Design review of an antibody Fv against a Synechococcus DUF1653 protein

The target is a DUF1653 domain-containing protein from an unclassified Synechococcus, and the sequence used may be one domain of it.

Target: MTDNDPQFQSHPEQGCIGWLVNTNRHQVVHYRPDPAPENAGWVLIRTYHYNPPRPPEPLNHRRVPYEDAIQTWTMMLKSGWRPCRAPAR

Starting Fv: VH: QVQLVQSGAEVKKPGSSVKVSCKASGGTFSKDSTHWVRQAPGQGLEWIGRIVPLFDMTNYNQKFKGRATITADKSTSTAYMELSSLRSEDTAVYYCARLLVSEKKGLTYWGQGTLVTVSS VL: QIQLTQSPSSLSASVGDRVTITCSASSSVKYLYWYQQKPGKAPKAWIYYASNLQSGVPSRFSGSGSGTDYTLTISSLQPEDFATYYCQQSRNGLYTFGGGTKVEIK

The site combines a helical stretch (Tyr66, Glu67, Ala69, Ile70, Gln71, Trp73, Thr74), strand residues (Tyr31, Pro33, Trp42, Val43, Pro65) and loop residues (Ile17, Ala40, Gly41). Binder residues carry VH or VL, and target residues have no chain label. Numbering runs sequentially along each chain, without an antibody scheme. All structures and effects on binding here come from computational prediction, and none is measured.

The first mutant changes VH Asn59 to Thr in CDR-H2, where the asparagine only grazes Ala40 and Gly41. The variant is predicted to bind the target far worse than the starting design, which remains the running best. Threonine brushes Ala40 alone, a difference too small to explain the drop.

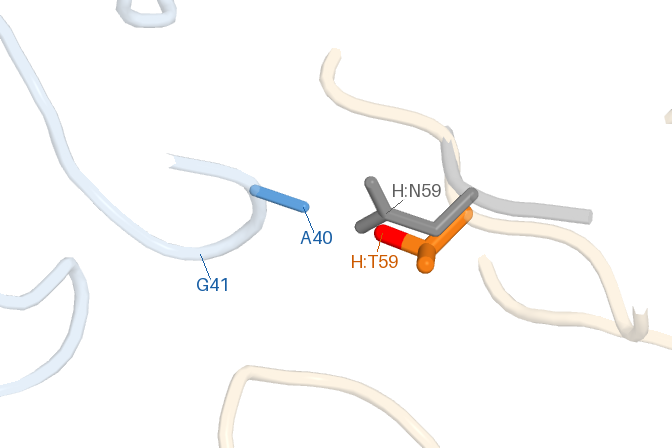
VH Asn59 to Thr beside Ala40 and Gly41, with the old side chain gray, the new one orange and target residues blue. Only one of the repeated predictions is pictured each time, with dashes for its possible hydrogen bonds; the text follows the consensus of the predictions, so the two can differ.

The next mutant combines VH Leu99 to Tyr and VH Val101 to Phe in CDR-H3. The leucine lightly touches Tyr66, and the valine rests on Glu67. Against the target, this form is predicted to perform better than the running best, and both mutations are carried forward. VH Tyr99 lies against Glu67 and hydrogen bonds to it, VH Phe101 covers Glu67 and Ile70, and VH Leu54 now also reaches Ile70. A new polar partner and broader nonpolar contact could each help, but their contributions are not separated.

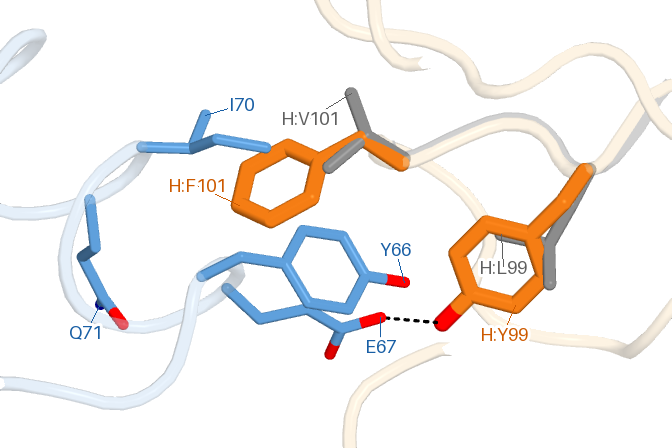
VH Leu99 to Tyr and VH Val101 to Phe with Tyr66, Glu67, Ile70 and Gln71, the old binder overlaid on the new pose.

VH Met57 to Leu alters a CDR-H2 residue that sits against Pro33, Gly41 and Tyr66. Set against the running best, the variant has inferior predicted binding and is dropped. Leucine keeps Pro33 and Tyr66 but loses Gly41, probably because its shorter, branched side chain cannot reach as far.

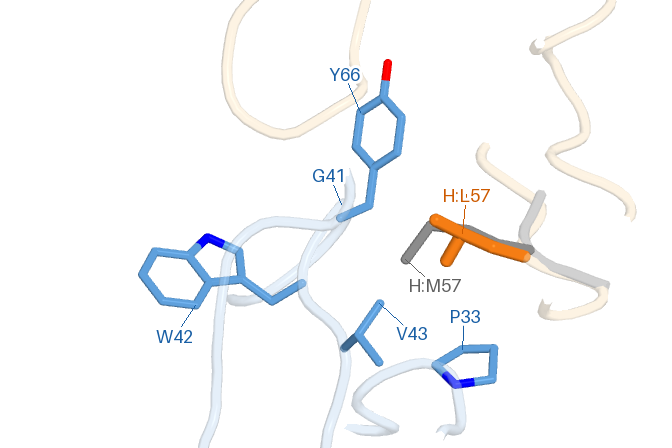
VH Met57 to Leu among Pro33, Gly41, Trp42, Val43 and Tyr66.

VH Met57 to Tyr puts an aromatic ring in place of the methionine that meets Pro33, Gly41 and Tyr66. The variant is predicted to bind far worse and is not kept. It has no reliable pose from which to read contacts, though the rigid ring may be too bulky here.

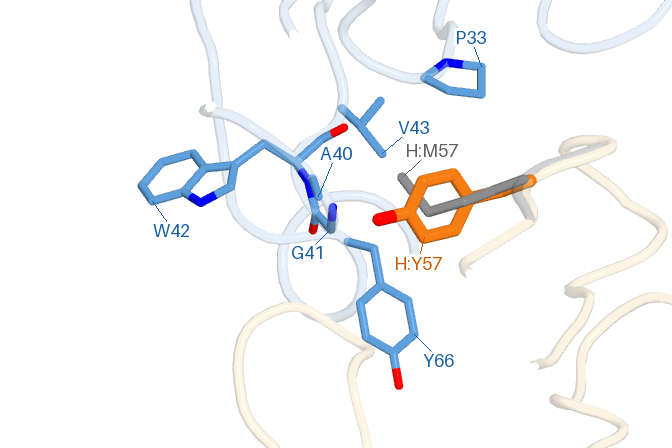
VH Met57 to Tyr, overlaid on the earlier pose, with Pro33, Ala40, Gly41, Trp42, Val43 and Tyr66.

VH Met57 to Thr offers the same three target residues a small polar side chain. This form is expected to perform far worse than the running best, so methionine stays. Its placement on the target is also uncertain. Threonine plausibly lacks both the length and the nonpolar surface to fill the space.

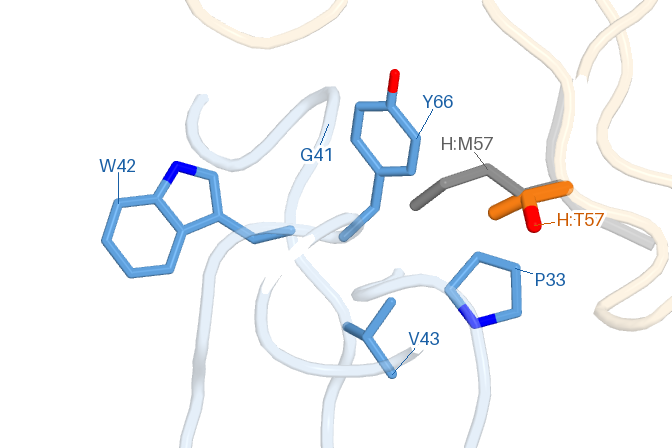
VH Met57 to Thr, overlaid on the earlier pose, with Pro33, Gly41, Trp42, Val43 and Tyr66.

Another mutant pairs VH Lys31 to Leu, in CDR-H1, with VH Met57 to Leu. The lysine lies on Ile70 and hydrogen bonds to Thr74, while the methionine touches Pro33, Gly41 and Tyr66. Compared with the running best, the variant's computed binding is inferior, and neither mutation is kept. VH Leu31 trades both lysine contacts for Gln7, VH Leu57 again misses Gly41, and VH Leu54 leaves Ile70. Since VH Met57 to Leu is unfavorable alone, this mutant cannot establish the cost of replacing the lysine.

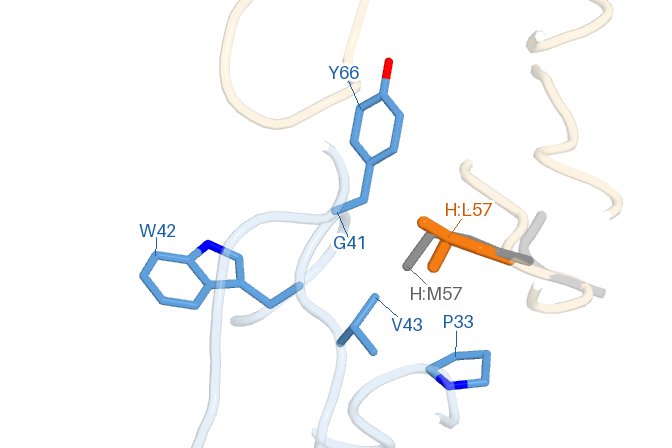
VH Met57 to Leu in the double mutant, with Pro33, Gly41, Trp42, Val43 and Tyr66.

VH Thr28 to Arg in CDR-H1 comes together with VH Leu54 to Ala in CDR-H2. The threonine skims Asp5, and the leucine rests on Ile70 and Trp73. The variant is predicted to bind far worse and is set aside. No dependable pose emerges. Removing nonpolar cover from the helix is a plausible cause, but the arginine could also be responsible.

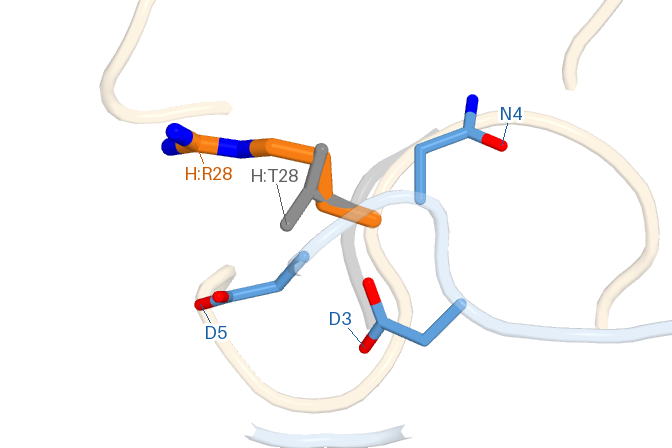
VH Thr28 to Arg, overlaid on the earlier pose, near Asp3, Asn4 and Asp5.

VH Gly27 to Asn changes a CDR-H1 residue with no consistent target contact. Against the target, this form is predicted to perform better than the running best, and the mutation joins VH Tyr99 and VH Phe101. The asparagine makes no steady contact either. Elsewhere, VH Lys104 gains a salt bridge with Glu67, and VL Leu94 settles against Ala40. Replacing a flexible glycine may influence loop shape, but the contacts do not show how the effect arises.

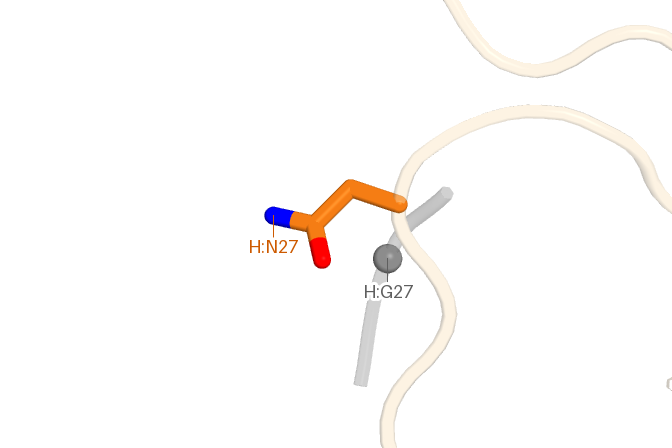
VH Gly27 to Asn, with no target residue near enough to draw.

VH Lys31 to Leu is next paired with VL Asn92 to Ser in CDR-L3. The lysine contacts Ile70 and Thr74, and the asparagine lies against Gly41 and Pro65. Set against the running best, the variant has far inferior predicted binding and is dropped. VH Leu31 only grazes Ile70, and VL Ser92 brushes Ala40, Gly41 and Trp42. VH Leu54 leaves Ile70, VH Tyr99 no longer rests on Glu67, and the salt bridge is lost. Either mutation could account for this loosening.

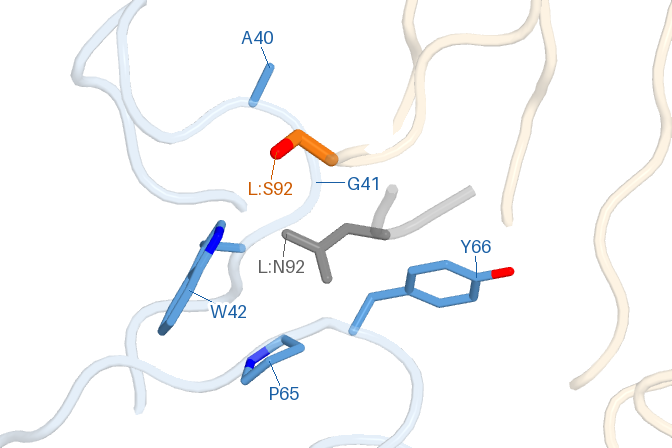
VL Asn92 to Ser in the double mutant, with Ala40, Gly41, Trp42, Pro65 and Tyr66.

VH Met57 to Leu is tried on the current background, where the methionine contacts Trp42 and Val43 as well as Pro33, Gly41 and Tyr66. The variant is predicted to bind far worse and is discarded. Leucine holds only Pro33 and Tyr66. VH Leu54 also loses Ile70, VL Asn92 loses Gly41, and the VH Lys104 salt bridge disappears. The penalty may be larger than before because the methionine now fits more closely.

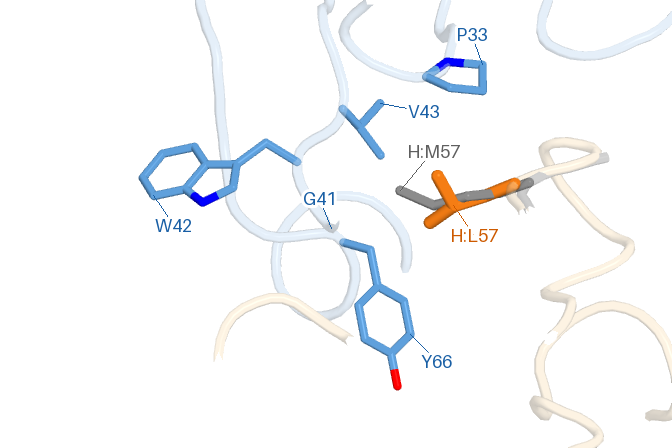
VH Met57 to Leu with Pro33, Gly41, Trp42, Val43 and Tyr66.

VL Asn92 to Ser, on its own, shortens the side chain that meets Gly41 and Pro65. This form is expected to perform far worse than the running best, so asparagine stays. Serine keeps Gly41 but not Pro65, and Glu67 loses its packing with VH Tyr99 and its salt bridge. The longer amide may help hold the Fv at an angle that suits CDR-H3.

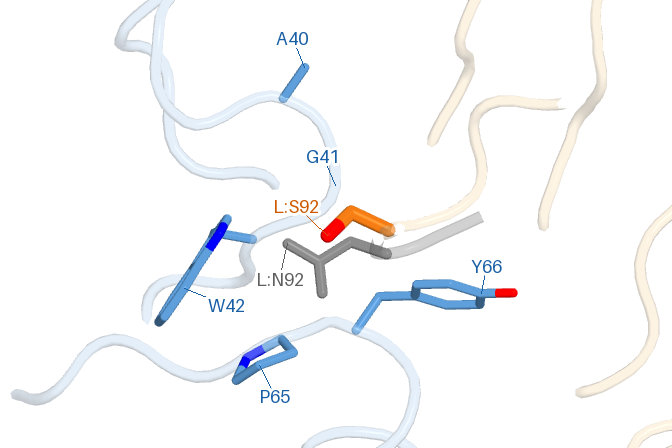
VL Asn92 to Ser with Ala40, Gly41, Trp42, Pro65 and Tyr66.

VH Phe101 to Tyr adds a hydroxyl to the ring covering Glu67 and Ile70. Compared with the running best, the variant's computed binding is far inferior, and it is not kept. The pose shifts, the tyrosine retains only Ile70, and Glu67 loses both VH Tyr99 contacts and the salt bridge. The original arrangement probably cannot accommodate a polar group at the ring's tip.

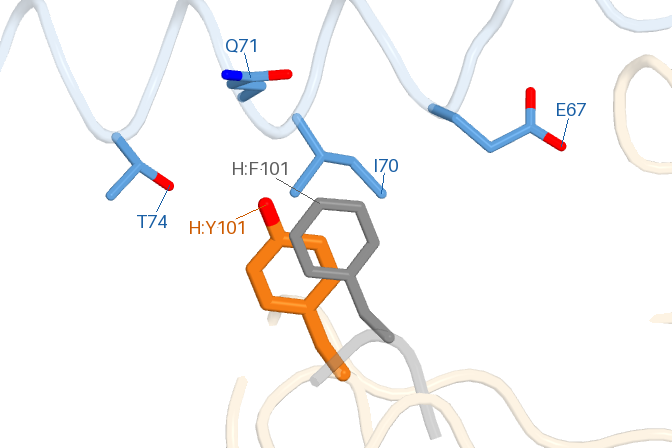
VH Phe101 to Tyr with Glu67, Ile70, Gln71 and Thr74.

VH Lys31 to Leu, now alone, replaces the residue that lies on Ile70 and hydrogen bonds to Thr74. The variant is predicted to bind far worse, so lysine stays. The Fv moves and the leucine merely skims Ile70. VH Phe101 picks up Gln71, but VH Leu54 loses Ile70, VL Asn92 loses Gly41, and the salt bridge breaks. The Thr74 hydrogen bond, missing from every VH Leu31 mutant, may help anchor the pose.

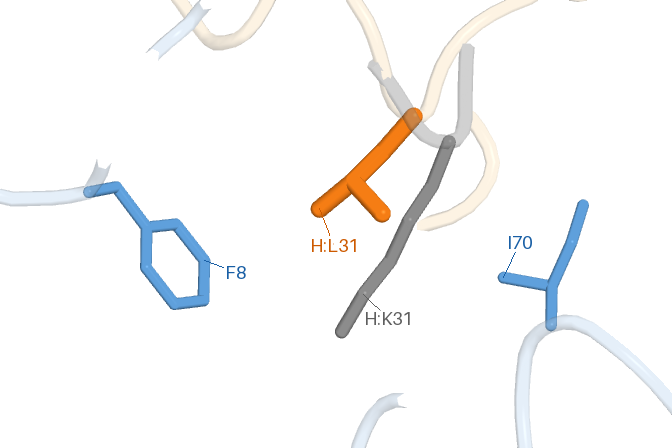
VH Lys31 to Leu with Phe8 and Ile70, the old binder overlaid on the new pose.

VH Phe55 to Val in CDR-H2 is combined with VH Tyr99 to Arg. The phenylalanine nestles among Tyr31, Val43, Ala69, Ile70 and Trp73, while the tyrosine rests on Glu67 and hydrogen bonds to it. This form is predicted to perform far worse than the running best and is dropped. Its pose is unresolved. Valine likely leaves the nonpolar patch underfilled, and arginine may fit poorly despite its complementary charge, but neither effect is isolated.

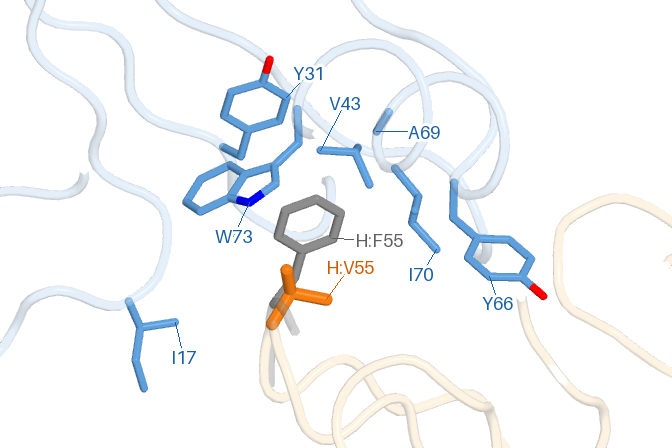
VH Phe55 to Val, overlaid on the earlier pose, with Ile17, Tyr31, Val43, Tyr66, Ala69, Ile70 and Trp73.

VH Met57 to Thr comes with VH Lys104 to Leu in CDR-H3. The methionine touches Pro33, Gly41, Trp42, Val43 and Tyr66, and the lysine forms the Glu67 salt bridge. Set against the running best, the variant has far inferior predicted binding and is not kept. It cannot be placed reliably on the target. Threonine alone has the same effect on the earlier background, so the cost of removing the charge is unknown.

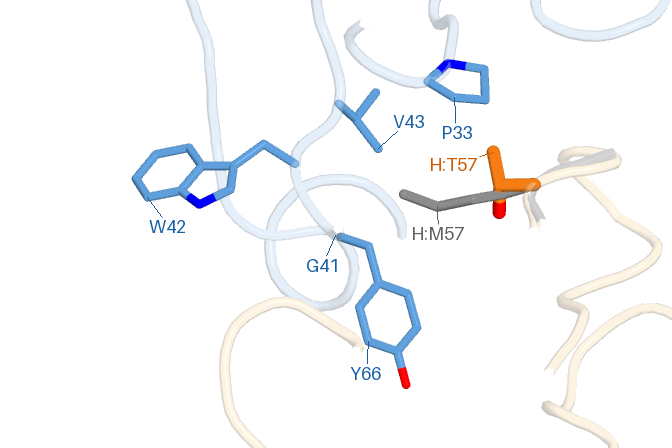
VH Met57 to Thr in the double mutant, overlaid on the earlier pose, with Pro33, Gly41, Trp42, Val43 and Tyr66.

The best design overall carries VH Gly27 to Asn, VH Leu99 to Tyr and VH Val101 to Phe. It is predicted to bind far better than the starting Fv, with a confidently modelled interface.

Final Fv: VH: QVQLVQSGAEVKKPGSSVKVSCKASGNTFSKDSTHWVRQAPGQGLEWIGRIVPLFDMTNYNQKFKGRATITADKSTSTAYMELSSLRSEDTAVYYCARYLFSEKKGLTYWGQGTLVTVSS VL: QIQLTQSPSSLSASVGDRVTITCSASSSVKYLYWYQQKPGKAPKAWIYYASNLQSGVPSRFSGSGSGTDYTLTISSLQPEDFATYYCQQSRNGLYTFGGGTKVEIK

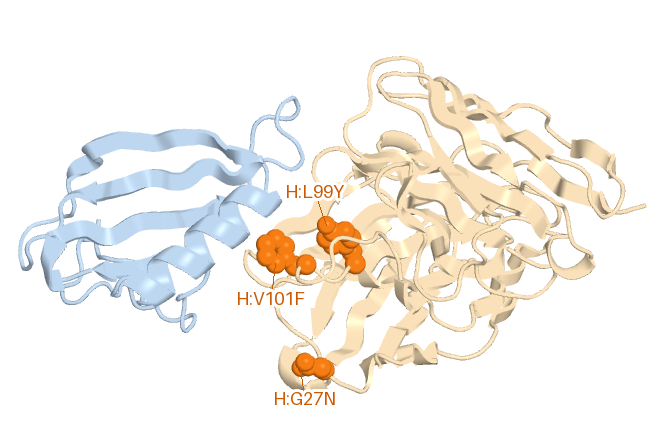
The final complex, with the target pale blue, the binder pale orange and side chains that differ from the start as orange spheres.

The predictions favor a nonpolar core from CDR-H2: a large ring at VH Phe55, VH Leu54 over Ile70 and Trp73, and a long, flexible, unbranched side chain at VH Met57. Around it, VH Arg50 and VH Val52 meet Tyr66, VH Asp56 meets Ile17, and VL Leu94 meets Ala40. They also favor surrounding Glu67 with a hydrogen bond from VH Tyr99, a plain aromatic ring from VH Phe101 and a positive charge from VH Lys104. At the edges, VH Lys31 should keep its hydrogen bond to Thr74, and the amide of VL Asn92 its reach to Gly41 and Pro65. VH Asn27 is preferred to glycine despite making no steady contact.

The single changes predicted to weaken binding are VH Met57 to Leu, Tyr or Thr, VH Phe101 to Tyr, VH Lys31 to Leu, VH Asn59 to Thr and VL Asn92 to Ser. Shrinking VH Leu54 or VH Phe55 and replacing VH Tyr99 or VH Lys104 also look risky, though that evidence comes only from double mutants.